Engineer: An isoleucine on one of the target's helices lies at the centre of this site. The target is a hemerythrin domain-containing protein from Xanthomonadales: MPAGRPRQIKYDPSLVASLEKDHRELVALFKEIGQCAKLDEYGDVPALLLSFKTRLEAHLIAENVRFYNYVENTLQDDAENAMLIRSFRREMNSIARGVVDFVKKYQVASFDARSRAEFMDDYSTVGGLLTQRIEREENSLYPLYQPH

The starting design is a 79-residue minibinder: MSARERLRETMREIAEEAAGYPEMEDFVSDIRSYLDGKLDELDKSQMRHLIFMIVMRKGEAQIDEELEEELEEINEELQ

Predicted starting complex, target first:
């Protein structure tokens, strides 16, 4: 640990920008998966799904450890924001499991006609959830990350 | 120390800390199952997924944030 201070989470002025950059890269990769499906190039889809899952999990680990832990600690005496943060974290965990399950389902898929139709339905649902989540994070949640 | 060795050490410390909370019995059992040799079989993607699952259980345990920081550092190394 670079700072010799007892158990005080440090504010990182670059964290939110880094998390927003992750969002741009995740969205771009998710769109690339959809483009492969639309071009009937399903041979590439499993590798892209693995890359997406890897980057999503890395993003969520960093967000939980660096963002949520800081904000929950600094706002613990503000009951309204504390409830908002915990509710948002619980919702995040639910969405994350759904996205990871989506990736696992199609990691080993044969992509016959039925599974391609199922994939596009699941892809659209996951895409909507991710987009809505990213908008809420950047507009409502990330602004709570402030120095103290 | 390798990423896998650091993960093993961190998981051991998490299991010790969580064992003080009866509601965490299943979590501790899962951790110990991986420590009993399964961790050696995981590739980088599987190790990241294990870290993800450990971190996503936040809110059920009073696990030391320093241990979670170590997990995140390992996560960064797996890329």
């Amino acid at each position: 640990m670079p700072a010799g201070r007892p158990r005080q989470i440090k504010y990182d002025p670059s964290l939110v920008a880094s998390l927003e950059k992750d969002h741009r890269e995740l969205v771009a990769l998710f769109k690339e998966i959809g483009q492969c499906a639309k071009l009937d190039e399903y041979g590439d889809v499993p590798a892209l799904l693995l890359s997406f899952k890897t980057r999503l999990e890395a993003h969520l680990i960093a967000e939980n450890v660096r963002f949520y832990n800081y904000v929950e600690n600094t706002l613990q005496d503000d009951a309204e924001n504390a409830m908002l943060i915990r509710s948002f974290r619980r919702e995040m965990n639910s969405i994350a499991r759904g996205v990871v399950d989506f990736v696992k389902k199609y990691q080993v898929a044969s992509f016959d006609a039925r599974s391609r139709a199922e994939f596009m339905d699941d892809y659209s649902t996951v895409g909507g959830l991710l987009t809505q989540r990213i908008e809420r994070e950047e507009n409502s949640l990330y602004p709570l990350y402030q120095p103290h | 120390m390798s990423a896998r060795e650091r993960l093993r050490e961190t998981m051991r410390e998490i299991a010790e800390e969580a064992a003080g909370y009866p509601e965490m019995e299943d979590f501790v059992s899962d951790i110990r199952s991986y420590l009993d040799g399964k961790l050696d079989e995981l590739d980088k993607s599987q190790m990241r997924h294990l870290i993800f699952m450990i971190v996503m259980r936040k809110g059920e345990a009073q696990i030391d944030e320093e241990l979670e920081e170590e997990l995140e550092e390992i996560n960064e190394e797996l890329q």

How do they meet?

Analyst: Every structure and binding effect here is computed, and nothing is measured. That isoleucine, target I61, touches binder I51 and F52 from helix 3 and N75 from helix 4. Nonpolar target residues such as L60, A62 and V65 extend the patch. Around it, binder H49 hydrogen bonds to target E57, while binder E69, E72 and E76 form salt bridges with target R66.

Engineer: That is our working design, then. What does the replacement I63S do, in a binder loop?

Analyst: It scores far below the start, and the binder has no reliable placement on the target. Binder I63 has no steady target contact to lose, so the contacts don't explain the drop.

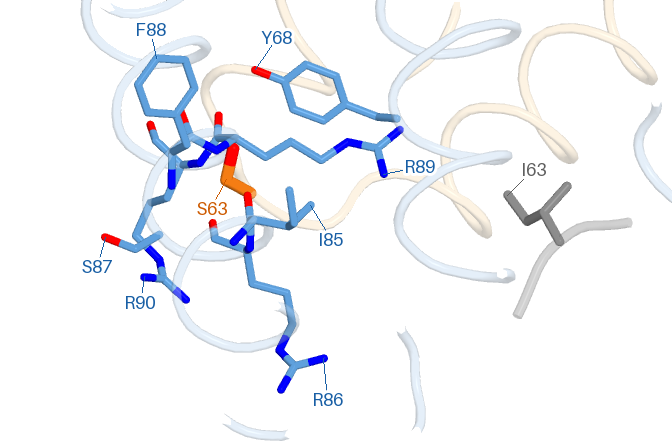
I63S laid onto the earlier design's pose near target Y68, R86 and R89, with the old side chain gray, the new one orange and target residues blue. In every panel, a dashed line is a polar contact in that particular model; the description keeps to bonds found in a majority of the models.

Engineer: What about H49F, on helix 3?

Analyst: Predicted affinity decreases sharply, and the binding position becomes uncertain. Phenylalanine keeps a ring but cannot make histidine's hydrogen bond to target E57, which suggests this spot needs a polar group.

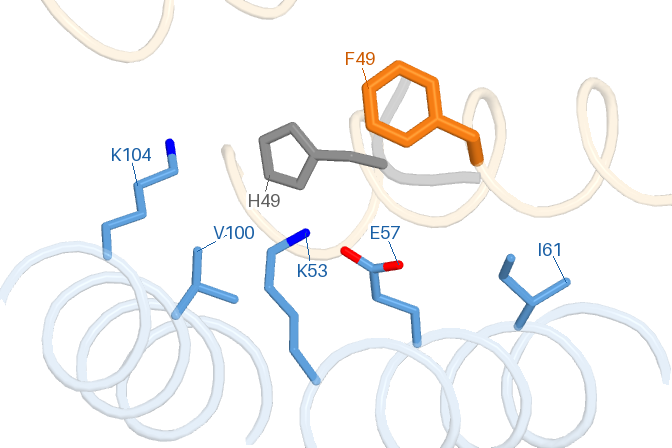
H49F with target K53, E57 and K104.

Engineer: And F52N, on the same helix?

Analyst: It comes out far behind in the prediction, with no convincing docked arrangement. Binder F52 lies against target E57, L60, I61, A96 and V100. A small, polar asparagine probably cannot cover that mostly nonpolar surface.

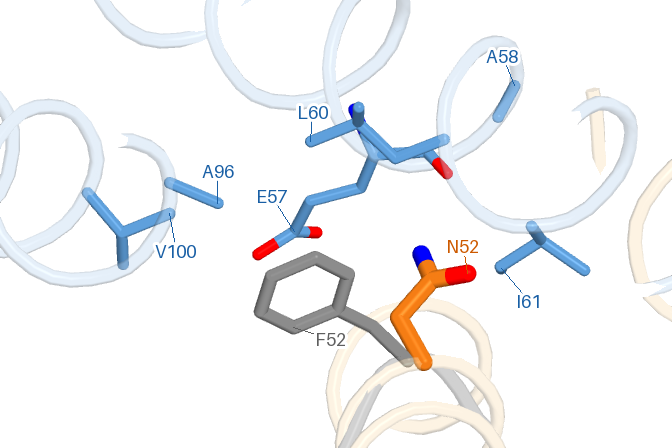
F52N laid onto the earlier pose, among target L60, I61, A96 and V100.

Engineer: How does E66M fare, in the loop?

Analyst: The modelled interaction gets much weaker, and the pose is unresolved. Binder E66 makes no consistent contact with the target, so the cause is unclear. The start remains the working design.

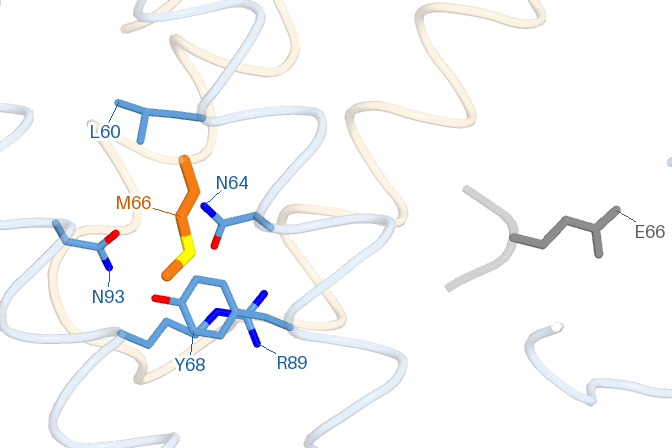
E66M laid onto the earlier pose, near target N64, Y68 and R89.

Engineer: What happens with E72L, on helix 4?

Analyst: It is predicted to bind more tightly and becomes the working design. The glutamate rests on target A62, V65 and R66, with a salt bridge to R66. Leucine gives up the bridge, keeps those neighbours and also reaches target I61. Fuller nonpolar packing seems to outweigh the losses, which include binder R48's contacts with target E57 and A58 and binder N75's hydrogen bond to the A58 backbone.

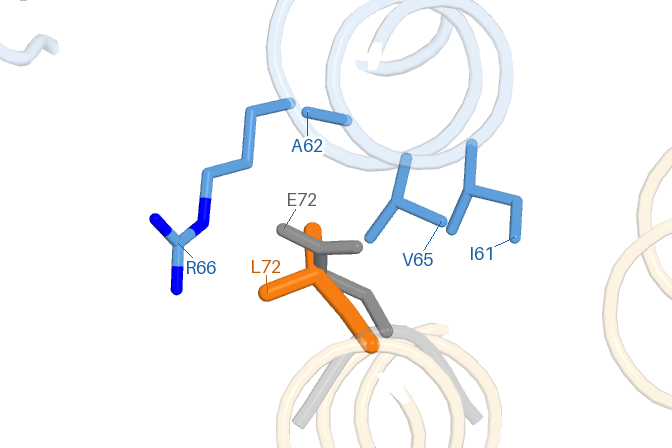
E72L with target I61, A62, V65 and R66.

Engineer: This round pairs R48K on helix 3 with N75T on helix 4. What is the result?

Analyst: The pair scores below the working design. Binder R48 sits against target T54, whereas lysine only grazes T54 and I61. Threonine touches target I61, as the asparagine does. Looser packing at binder position 48 may matter, but neither replacement is tested alone.

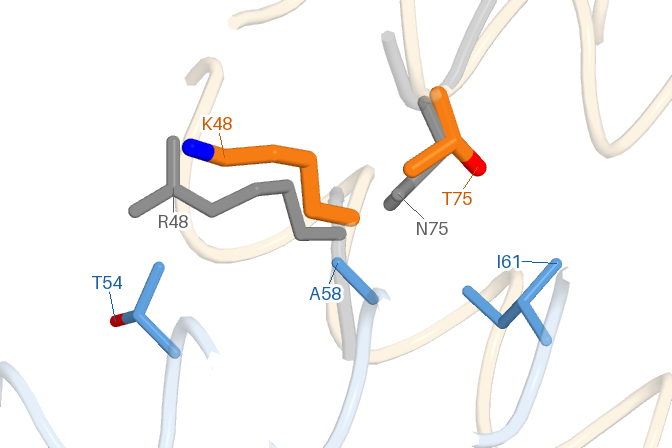
N75T and R48K with target T54, A58 and I61.

Engineer: And E68I on helix 4, together with Q79R at the binder's tail?

Analyst: That variant is predicted to bind much more weakly, and its placement is unreliable. Binder E68 leans on target V65 and hydrogen bonds to target N69, a bond isoleucine's side chain cannot make. Binder Q79 merely brushes target T54 and A58. The missing bond is a plausible cause, though either replacement could be responsible.

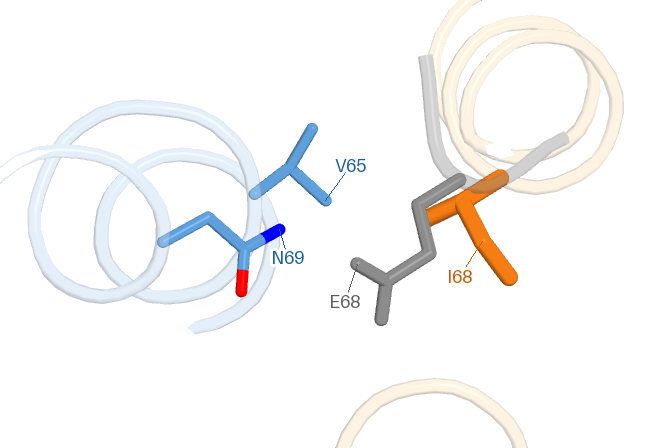
E68I with target V65 and N69.

Engineer: What does N75L do?

Analyst: Predicted affinity decreases greatly. Both side chains touch target I61. Elsewhere, binder R48 leaves target T54, and binder E73 gains a salt bridge to target R7. These shifts hardly explain so large a drop, but a greasier residue beside target I61 is evidently no guarantee of a gain.

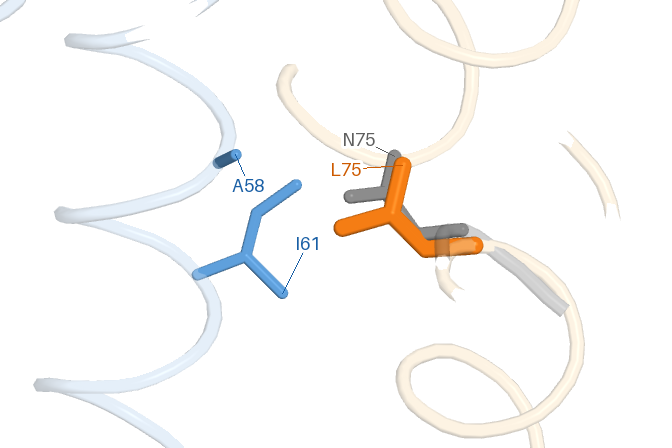
N75L with target A58 and I61.

Engineer: How about E65Y, in the loop?

Analyst: The modelled interaction gets stronger, so E65Y joins E72L in the working design. The glutamate only skims target R7, I9 and N69, while tyrosine settles against target I9, V65 and N69. Its broad ring probably suits this partly nonpolar edge better. Binder H49 also gains a hydrogen bond to target K53.

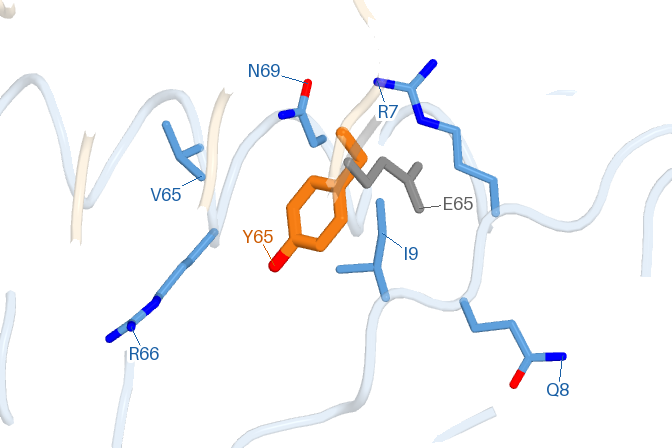
E65Y with target R7, I9, V65 and N69.

Engineer: What does I63S do on this background?

Analyst: It comes out behind in the prediction. Serine hydrogen bonds to target N69, where isoleucine has no steady partner, and binder H49 trades its bond with target K53 for one with K104. Since serine loses on both backgrounds, isoleucine may help shape the binder's own loop, though the target contacts cannot confirm that.

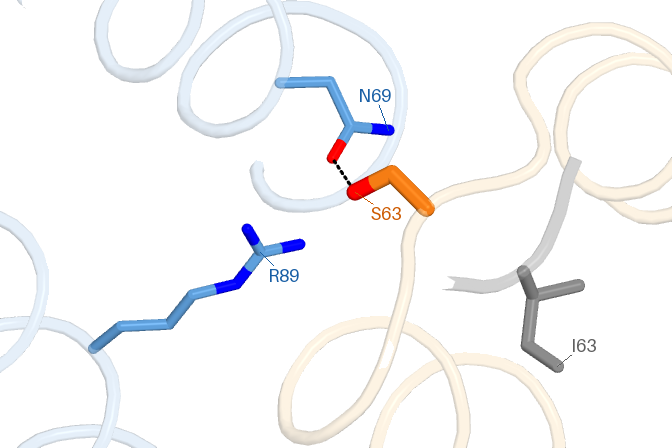
I63S with target N69 and R89.

Engineer: And F52I?

Analyst: It scores far below the working design. Isoleucine keeps the contacts with target E57, L60 and I61 but no longer reaches V100. Taken with F52N, this suggests that being nonpolar is not enough here, and that the ring's size and reach matter.

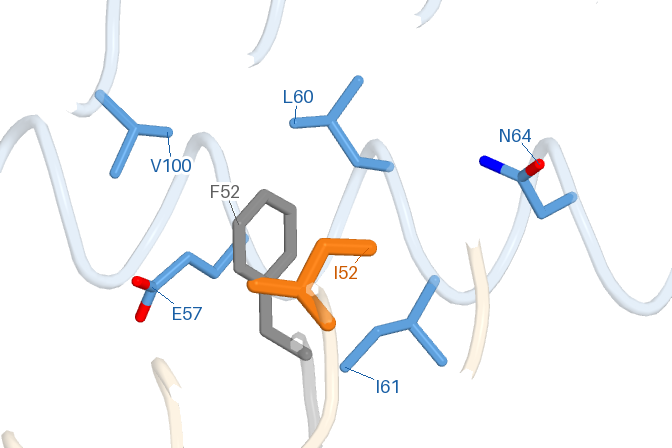
F52I with target E57, L60, I61 and V100.

Engineer: What comes of reversing a charge with E68R?

Analyst: The variant is predicted to bind more weakly. Arginine still hydrogen bonds to target N69 but loses glutamate's packing against target V65. That loss may be the reason, as may a positive charge near the target's arginines.

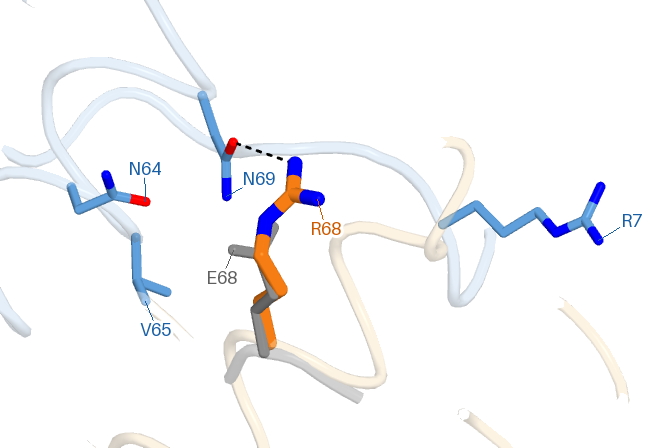
E68R with target R7, V65 and N69.

Engineer: How does A3P fare, on helix 1?

Analyst: Predicted affinity is about the same, and the replacement is not kept. Neither residue engages the target, and proline is often tolerated at the beginning of a helix.

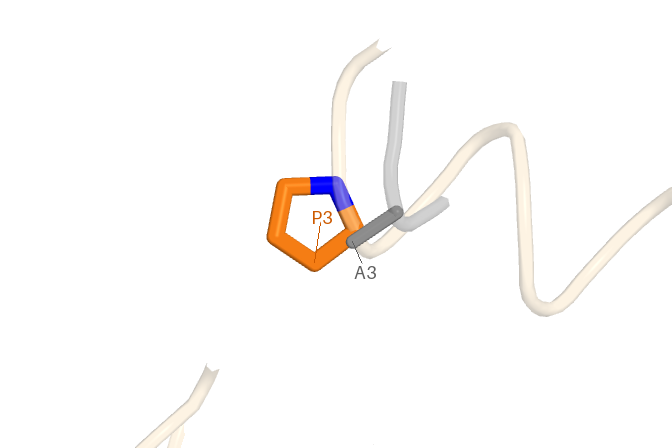
A3P, with no target residue close enough to be drawn.

Engineer: This round combines E60Y on helix 3 and E69L on helix 4. What happens?

Analyst: It scores roughly level with the working design, which stays as it is. Binder position 60 has no steady target contact either way. At binder position 69, a salt bridge to target R66 gives way to packing against target V65. That may be an even trade, although the two replacements could also offset each other.

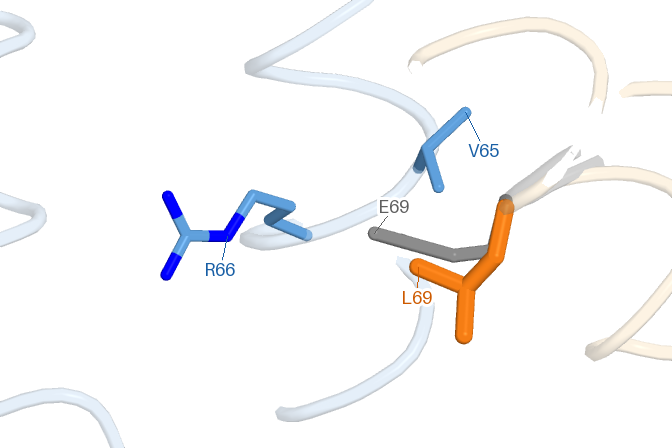
E69L with target V65 and R66.

Engineer: What about L72E, restoring the original residue?

Analyst: The modelled interaction gets far weaker. Glutamate still lies along target A62, V65 and R66, but it loses I61 and does not recover its own salt bridge. Binder H49 also loses its bond to target K53. Binder I51 picks up target I61 and binder E76 pairs with target R66, apparently without compensating. This supports the earlier reading that leucine suits the nonpolar patch.

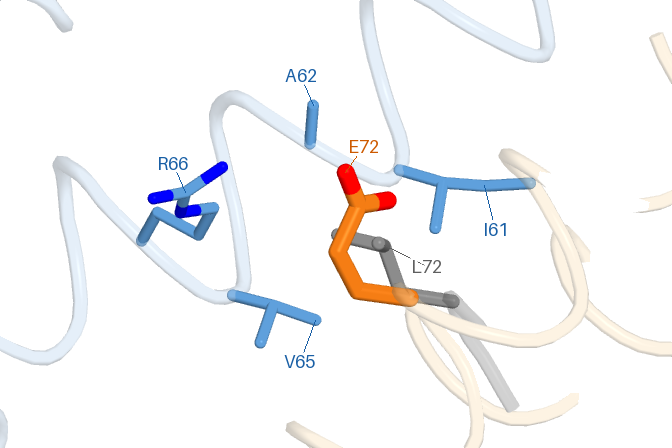
L72E with target I61, A62, V65 and R66.

Engineer: And F52E with M56E, both on helix 3?

Analyst: The pair comes out far behind in the prediction, without a dependable pose. Binder F52 covers the patch around target L60, I61 and V100, and binder M56 touches target N93. Burying a charge in place of the ring is probably costly, but the share due to M56E cannot be separated.

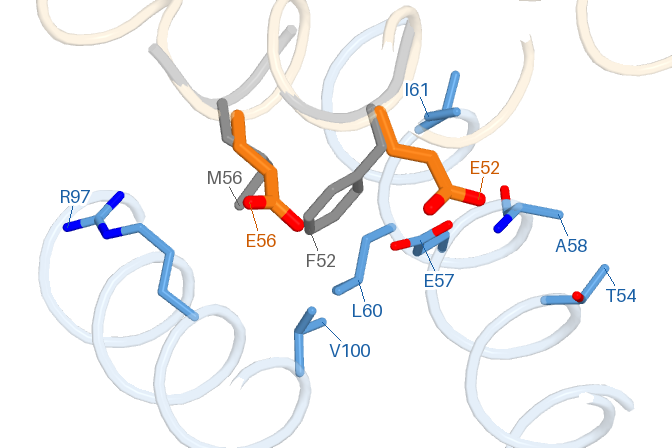
F52E and M56E laid onto the earlier pose, near target E57, L60, I61, R97 and V100.

Engineer: What do S45E and M56L do, on that same helix?

Analyst: Predicted affinity increases, and both enter the working design. Serine only lightly meets target L50, whereas glutamate packs against it and forms a salt bridge with target K53, despite the like charge of target E57 nearby. Leucine keeps methionine's contact with target N93 and adds R97.

Binder E60 now engages too, through a backbone hydrogen bond with target R90, a hydrogen bond to N93 and a salt bridge with R97, while binder H49 loses its bond to target K53. Helix 3 seems better seated at both ends, but neither replacement can take the credit alone.

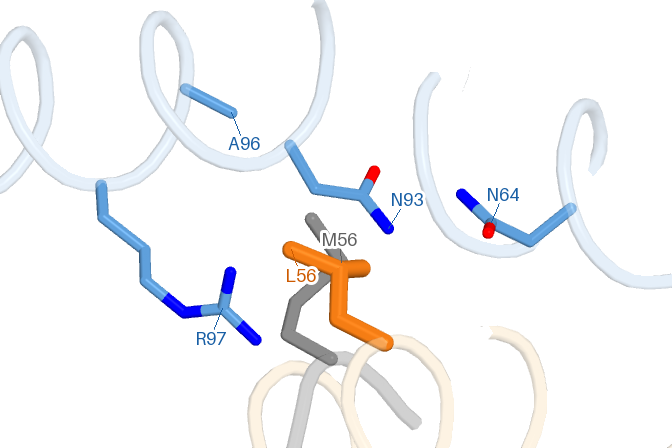
M56L with target N64, N93, A96 and R97.

Engineer: Which design is best overall?

Analyst: The one carrying S45E, M56L, E65Y and E72L. It scores far above the start, and its interface is predicted with confidence. Its sequence is: MSARERLRETMREIAEEAAGYPEMEDFVSDIRSYLDGKLDELDKEQMRHLIFMIVLRKGEAQIDYELEEELLEINEELQ

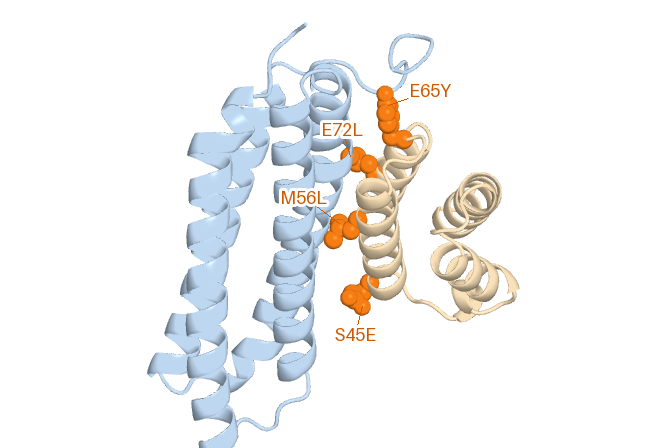
The whole final complex, with the target pale blue, the binder pale orange and the side chains that differ from the start as orange spheres.

Engineer: So what does this target want from a binder?

Analyst: The predictions favor a well-fitted nonpolar centre around target I61. That means a large aromatic side chain at binder position 52, reaching target V100, and leucine at binder position 72, spanning target I61, A62, V65 and R66. Binder I51 and V55 pack alongside, though neither is varied. In the loop, tyrosine is favored at binder position 65, where it ends up against target P6, I9 and N69.

Around that centre, the predictions favor polar partners: binder H49 for target E57 and K104, and binder E68 for target N69. Binder E45 and L56 are favored as a pair, in a model where binder E45, E60 and E69 meet target K53, R97 and R66 respectively.

They argue against smaller or charged side chains at binder position 52, phenylalanine at 49, arginine at 68, glutamate at 72 and leucine at 75. They also favor keeping binder I63 and E66, since a loop residue can matter without steadily touching the target.